# A minibinder for a basic patch on a cyanobacterial regulator

A surface that mixes arginines with an exposed tyrosine and free backbone groups poses an awkward chemical problem: a binder has to satisfy charges, cover a ring and align hydrogen bonds all at once. Here that surface belonged to a putative transcriptional regulator from Cyanobacteriota, possibly a single domain of it, and the partner was an 87-residue minibinder.

Target sequence: MLANTSEPLLIGKVQKLSGVPIRTIRYYETLGIIKPLGRTESGYRKFSQDILARLSFIKRAQKLGLSLQEIGSILQVYDDGEAPCDQIHYQLENKILEIEKQIQNLQVLQNELKELLLGWKSVSNKPSNMICPNIQKN

Starting binder: GDELLQEVDDHFNLSNPALRRFRDLFEDHLDALRRAGSADELRAVYRRSARRLERLIRRYPAGFEPDDIRDMRRSLRVAYRRFLAAQ

This is the structural model for those sequences.
Amino acid sequence: MLANTSEPLLIGKVQKLSGVPIRTIRYYETLGIIKPLGRTESGYRKFSQDILARLSFIKRAQKLGLSLQEIGSILQVYDDGEAPCDQIHYQLENKILEIEKQIQNLQVLQNELKELLLGWKSVSNKPSNMICPNIQKN
Amino acid sequence: GDELLQEVDDHFNLSNPALRRFRDLFEDHLDALRRAGSADELRAVYRRSARRLERLIRRYPAGFEPDDIRDMRRSLRVAYRRFLAAQ
């Protein structure tokens, strides 16, 4: 409601108010996750005041690890007039599971590196068939 | 006049010093267009401003994105055409 009665914003003002760089705003437009109202006579994009809340949501969702594709799906539900909260909840639960798996994988890698270094042997001559026996040996 | 300058202030990233130089150039452009008294004088103002813009772009080759360059050129032309139509 307030955005419908407010003057349109040009992209430089959107950057100033949102902190989102102009190049990023233009990129979001190419992805279809934001849309201008139209253009001025000079060809400058015009945005509704609602763009500020939309950009704030996008920044927050990215900080939580959601991809722009996931964010686009959420915004589509919102744009269709529905509350996206259950979709967001589901996607965040999945993100937590992904992160747990990544932590486990990184812990395995960390232990492998520690074991490799514990068994590390100095090689003073160039090996004939290997770049580094410490890494290439099974 | 002030409307067009306000649009430049709201469109371009004026944290960029090169674009602030364009803003000053555009303000001069508008002032010269206001003082022009004929279509021939308006055309001369536009040609002079366009030359100044091209020199600015060459002087700061890392200072402008391609989209900014397109928009700066259009801004000069739109202002000129608006004053011409008001003759």
């Amino acid at each position: 409601m307030l955005a419908n009665t407010s003057e349109p914003l040009l992209i430089g003002k959107v950057q100033k108010l949102s902190g989102v760089p102009i190049r990023t705003i233009r990129y979001y437009e190419t992805l279809g996750i934001i849309k201008p109202l139209g253009r001025t006579e000079s060809g400058y994009r015009k945005f509704s005041q609602d763009i500020l809340a939309r950009l704030s949501f996008i920044k927050r969702a990215q900080k939580l690890g959601l991809s722009l594709q996931e964010i686009g799906s959420i915004l589509q539900v919102y744009d269709d007039g529905e509350a996206p909260c259950d979709q967001i909840h589901y996607q965040l639960e999945n993100k937590i599971l992904e992160i747990e798996k990544q932590i486990q994988n990184l812990q395995v890698l960390q232990n492998e590196l520690k074991e490799l270094l514990l068994g590390w042997k100095s090689v003073s001559n160039k090996p004939s068939n290997m770049i580094c026996p410490n890494i290439q040996k099974n | 006049g002030d409307e067009l300058l306000q649009e430049v202030d709201d469109h371009f990233n004026l944290s960029n010093p090169a674009l602030r130089r364009f803003r000053d150039l555009f303000e001069d452009h508008l002032d010269a267009l206001r003082r022009a008294g004929s279509a021939d004088e308006l055309r001369a103002v536009y040609r002079r401003s366009a030359r100044r813009l091209e020199r600015l772009i060459r002087r700061y080759p890392a200072g402008f994105e391609p989209d900014d360059i397109r928009d700066m050129r259009r801004s000069l032309r739109v202002a000129y055409r608006r004053f011409l139509a008001a003759q």

Structures and changes in binding alike came from computation, and none was checked by experiment.

At the start, binder helix 1 and the following loop lay against the target's L10 to Q15 stretch and Y44. Helix 4 ran past target R26 and residues E41 to Y44, while binder E65 paired with target R23. Every swap below was made in the binder and judged against the baseline, the best design up to that step.

## The end of helix 1 and its loop

The first step, N13D, changed a loop asparagine that hydrogen-bonded to target Q15. The variant came out ahead in the prediction, and D13 was carried forward. The bond persisted, so the gain may have come from a charged acceptor of the same size, or from extra negative charge near a basic surface.

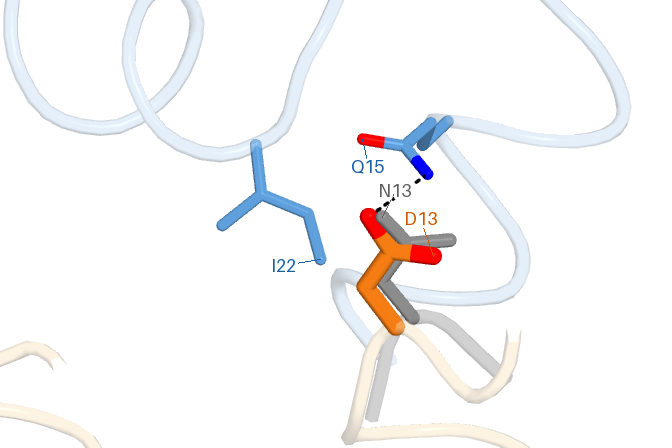
N13D beside target Q15 and I22, with the old side chain gray, the new one orange and target residues blue. These views use one predicted model apiece and draw its polar contacts as dashes; a bond that most other predictions lack is treated as absent in the text.

H11D replaced a helix 1 histidine that rested on target L10, I11 and Y44 and made a backbone hydrogen bond to G12. It was predicted to impair binding severely. No reliable docking arrangement emerged, perhaps because a short carboxylate is costly to bury among nonpolar groups.

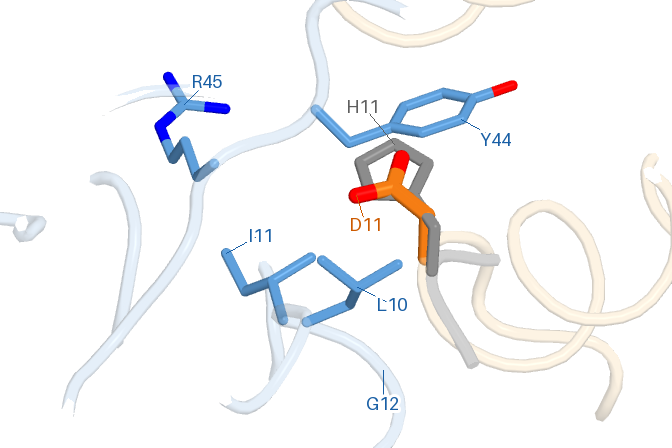
H11D with target L10, I11, G12, Y44 and R45.

Next door, F12L changed the loop phenylalanine that lay against target Y44. This design ranked far lower, and its position on the target became uncertain. Leucine is also hydrophobic, which suggested that the flat ring itself mattered.

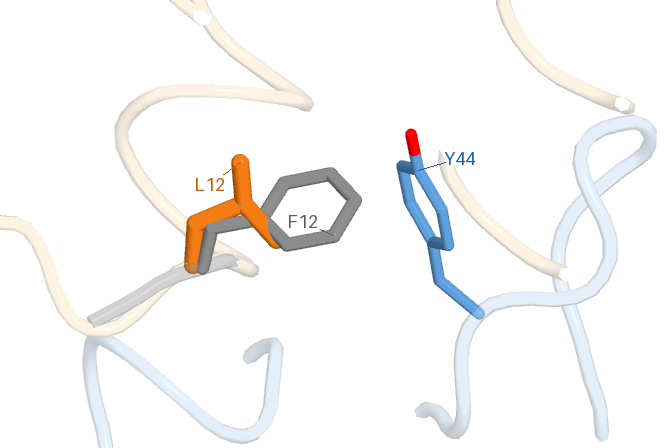
F12L next to target Y44.

## Helices 1 and 4 and the Q15 contact

E7F+D67V+R82Q altered a helix 1 glutamate touching target L10, T40 and Y44, along with helix 4 residues salt-bridged to target R26 and E41, respectively. The combination was expected to reduce affinity sharply. It gave no trustworthy complex; removing the charged partners was a plausible cause, but no single swap could be blamed.

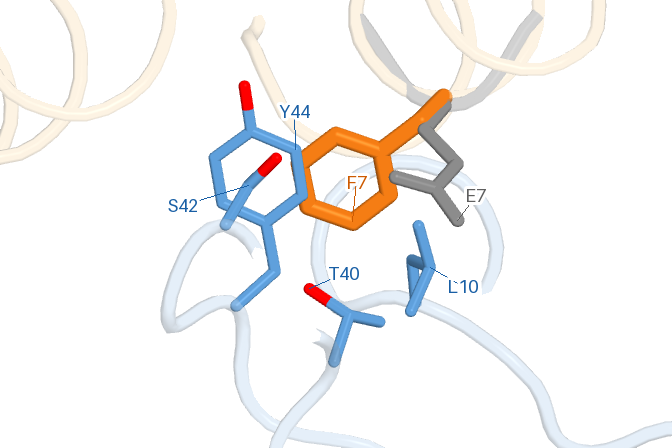
E7F laid onto the earlier design's pose, with target L10, T40, S42 and Y44.

D13F returned to the loop residue bonded to target Q15. It came out far behind in the prediction and could not be placed with confidence. A phenyl ring cannot keep that hydrogen bond, and its bulk probably suited this polar spot poorly.

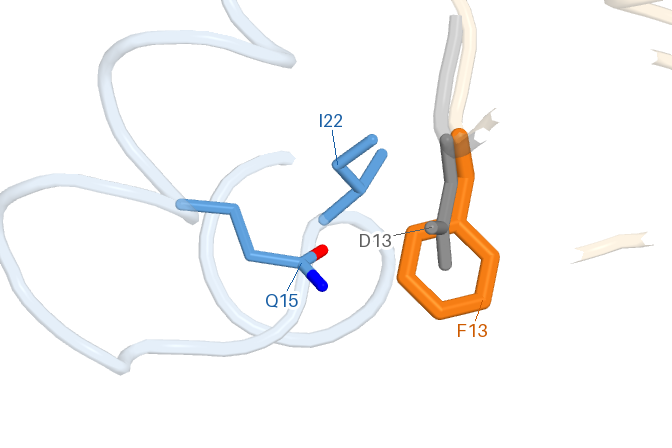
D13F near target Q15 and I22.

V8G removed a helix 1 side chain that only grazed target Y44. The design ranked much lower. Glycine remained marginal to the interface, and binder E7 gained a hydrogen bond to target S42, so the contacts did not explain the drop. Glycine may have destabilized the helix.

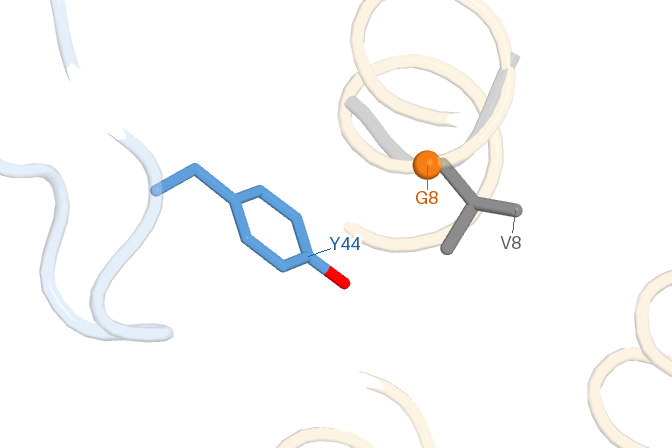
V8G near target Y44.

In E7M+R74T+V78S, the original glutamate lay on target L10, T40 and Y44, while in helix 4 the arginine touched target S42 and the valine covered E41 and S42. The prediction put this variant behind. M7 and T74 kept the same partners, and S78 hydrogen-bonded to S42 but left E41. Smaller helix 4 side chains may have covered the surface less well, though the swaps were not separated.

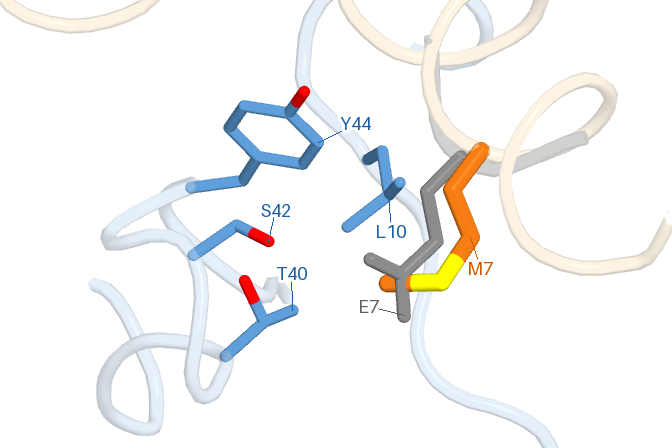
E7M with target L10, T40, S42 and Y44.

D10Y+D13E+R82N changed the Q15 and E41 partners together with helix 1 residue D10, which touched target L10 and made backbone hydrogen bonds to G12 and K13. Binding was predicted to be badly impaired. With no dependable model of the complex, the individual effects were unreadable.

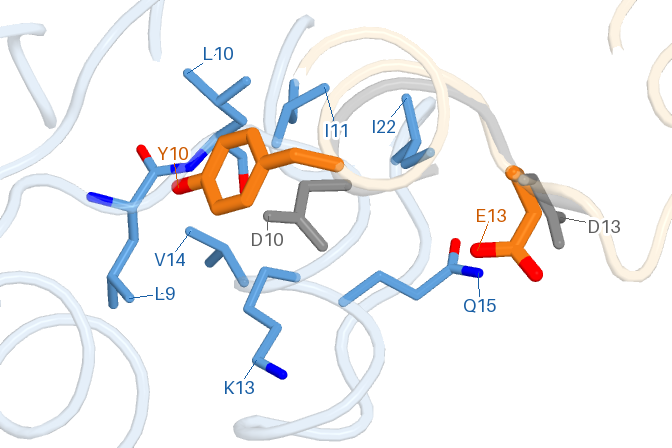
D10Y and D13E laid onto the earlier design's pose, with target residues including L10, K13 and Q15.

The following step made D10Y alone, at that same contact with the target's L10 to K13 stretch. It too ranked far lower, so this swap could have sufficed for the previous loss. Tyrosine kept the backbone bonds and added packing on target K13, while binder E7 bonded to target S42 and binder R70 sat close to target R45. Losing an acid near a basic surface probably outweighed the added contacts.

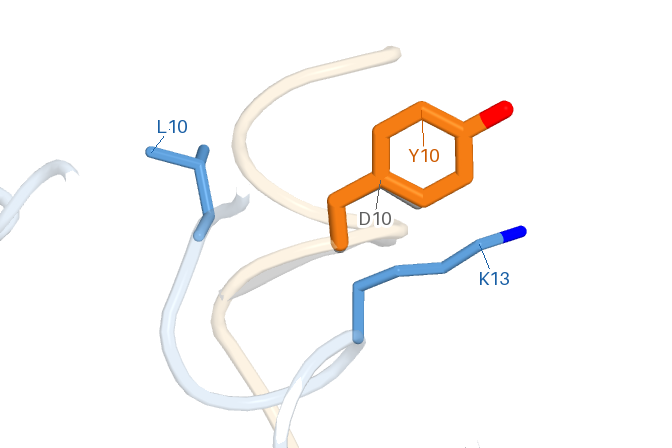
D10Y against target L10 and K13.

## Around Y44 and the E41–S42 turn

D71E lengthened a helix 4 aspartate that, in this baseline, rested on target Y44. It was expected to reduce affinity. Glutamate kept that contact and formed a salt bridge to target R26, so the contacts offered no clear explanation. The longer chain may have fitted less comfortably.

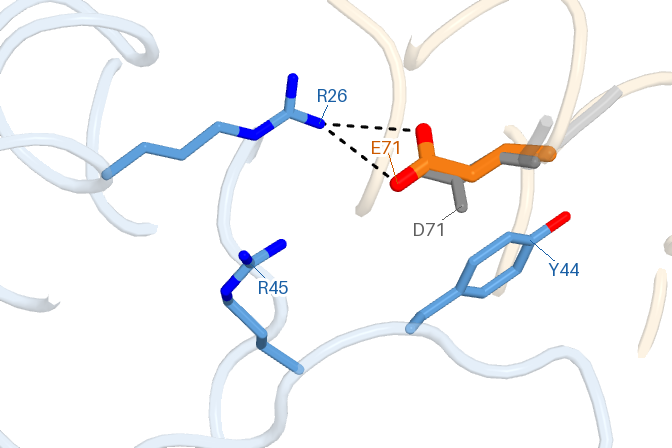
D71E among target R26, Y44 and R45.

H11Y put a larger ring where histidine met target L10, I11, G12 and Y44. The variant fell far behind in the prediction. Tyrosine hydrogen-bonded to target R26 but left L10. Binder E7 exchanged target T40 for a bond to S42, binder E65 lost its bridge to target R23, and binder R74 came off S42. Such scattered changes suggested that the extra bulk had shifted the binder.

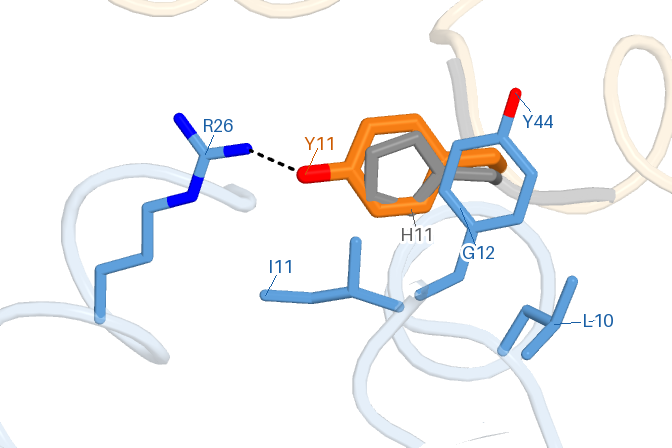
H11Y with target L10, I11, G12, R26 and Y44.

E7A+D10M+R74S replaced both helix 1 acids lying on target L10 and the arginine against target S42. It ranked lower. A7 retained only Y44, M10 preserved the aspartate's contacts, and S74 bonded to the S42 backbone. Binder R70 now approached target R39 and R45. Lost packing and repulsion between arginines could both have contributed.

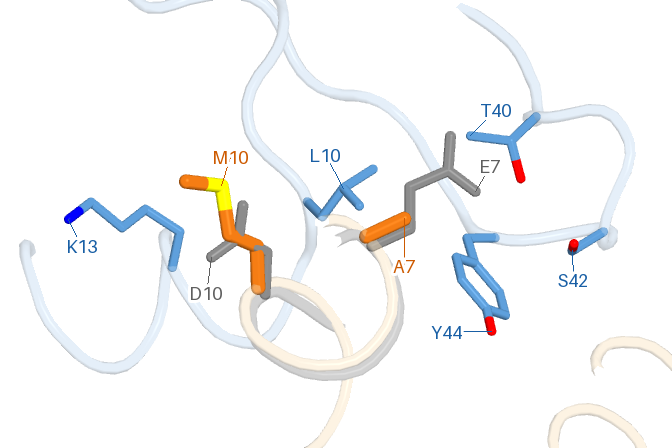
D10M and E7A with target L10, K13, T40, S42 and Y44.

V78I added a methyl group to the valine covering target E41 and S42. This was predicted to impair binding. Isoleucine touched only S42, binder E65 and R74 lost their target R23 and S42 contacts, and binder R70 neared target R26 and R45. Although binder E7 gained a bond to S42, helix 4 seemed to seat less well.

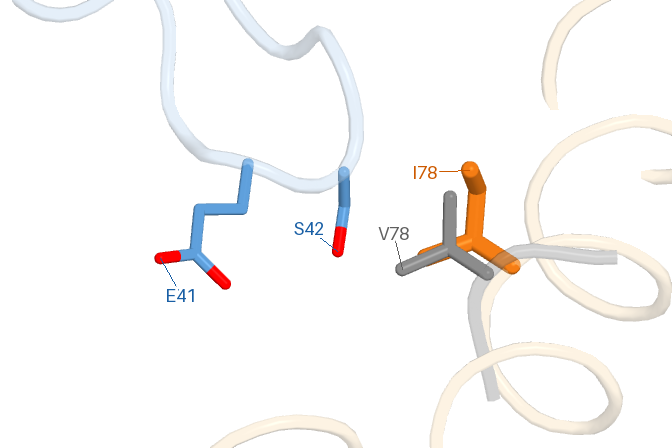
V78I beside target E41 and S42.

L4F+F12Y+D67A changed a helix 1 leucine that skimmed target S42, the ring on target Y44, and an aspartate bridged to target R26. The design ranked about level, and the baseline was kept. F4 stayed peripheral and A67 gave up the bridge. Y12 packed on Y44 and hydrogen-bonded to it, while binder S75 lost its own bond there. Binder E7 and R74 added contacts to target S42 and G43, respectively. Gains and losses may have cancelled, but a ring at position 12 appeared acceptable.

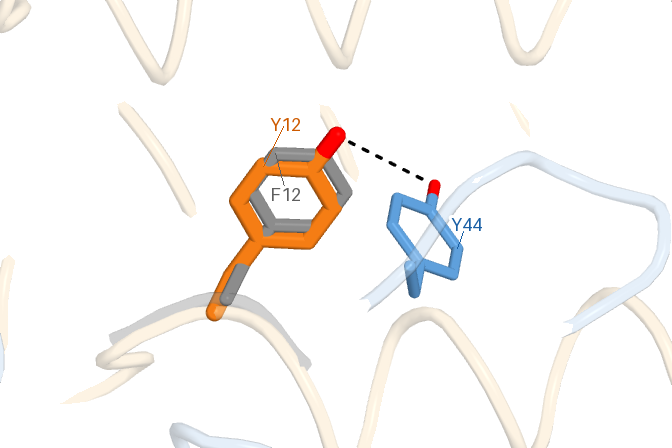
F12Y against target Y44.

## The arginine patch and helix 1

D67E extended the helix 4 aspartate that packed against and paired with target R26. The swap was expected to enhance affinity, and it joined D13 in the baseline. Glutamate held R26 and also formed a salt bridge to target R45, so its extra reach was the likely benefit.

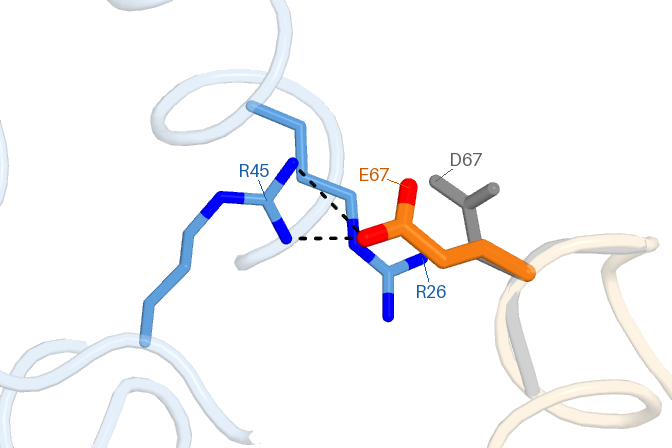
D67E with target R26 and R45.

F12M+E67M+V78L replaced the ring on target Y44, the newly installed partner of target R26 and R45, and the valine on target E41 and S42. It ranked far lower. No convincing bound arrangement was found. The result fitted the earlier sensitivity at positions 12 and 78, without showing which swap mattered most.

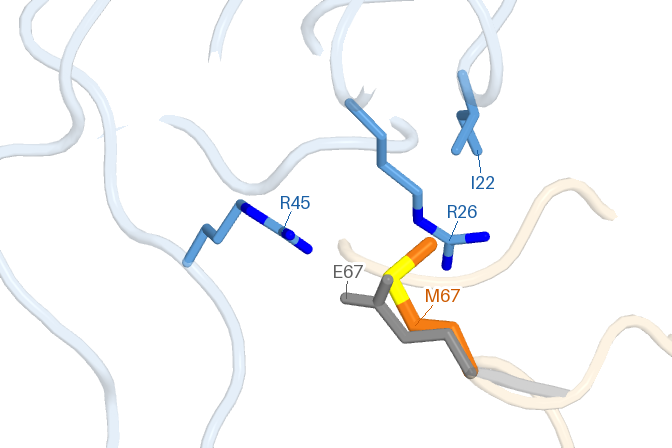
E67M laid onto the earlier design's pose, with target I22, R26 and R45.

Q6R+H11Q+G63S combined swaps at a helix 1 site and a loop site, neither in lasting contact with the target, with another at the histidine on target L10, I11, G12 and Y44. This set was predicted to improve binding and became the baseline. R6 and S63 still had no consistent partner. Q11 kept the G12 backbone bond and Y44 packing but released L10 and I11, while binder D10 gained target K13 and binder E7 left target T40. Neutral, slender glutamine may have fitted where aspartate and tyrosine did not, although the credit belonged to the set as a whole.

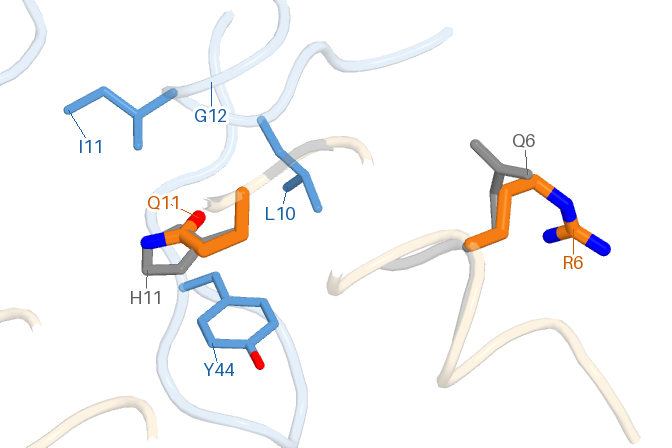
H11Q and Q6R, with target L10, I11, G12 and Y44.

D68A removed a helix 4 carboxylate that was salt-bridged to target R26. It came out behind in the prediction, and D68 stayed. Alanine made no persistent target contact, so the lost charge pair was the likely cause.

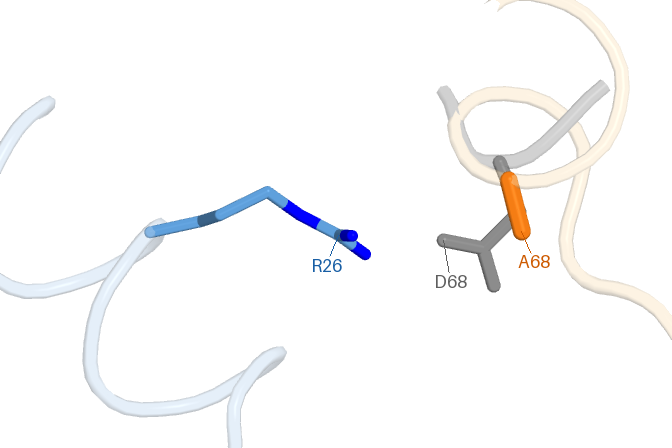
D68A near target R26.

## What this surface wanted

The best design carried Q6R+H11Q+N13D+G63S+D67E. It ranked far higher than the start, and its interface was predicted with confidence.

Final binder: GDELLREVDDQFDLSNPALRRFRDLFEDHLDALRRAGSADELRAVYRRSARRLERLIRRYPASFEPEDIRDMRRSLRVAYRRFLAAQ

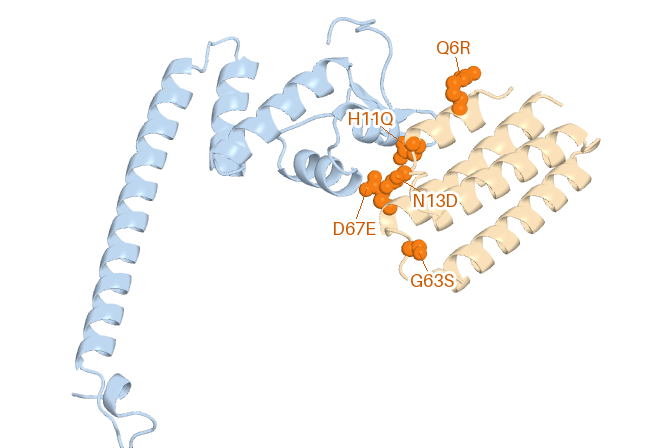
The whole final complex, with the target pale blue, the binder pale orange and side chains that differ from the start as orange spheres.

The predictions favored acids of the right length facing the target's arginines: binder E67 reaching R26 and R45, and D68 and the short D71 beside R26. Binder E65 paired with target R23 and binder R82 with target E41, though neither was tested alone.

They also favored an aromatic ring at binder position 12 against target Y44, which binder E7, Q11, D71 and S75 helped surround. Position 11 suited a neutral polar side chain of moderate size, with its backbone bonded to target G12. Aspartate was preferred at position 10, by target K13, and at position 13, by target Q15. Valine at 78, alongside R74, fitted the target's E41–S42 turn.

The predictions argued against bulky rings at binder positions 10 and 13, aspartate or tyrosine at 11, aliphatic replacements at 12, glycine at 8 and extra bulk at 78. Poses that brought binder R70 near the target's arginines also ranked lower, and a new hydrogen bond or salt bridge was no guarantee of better predicted binding.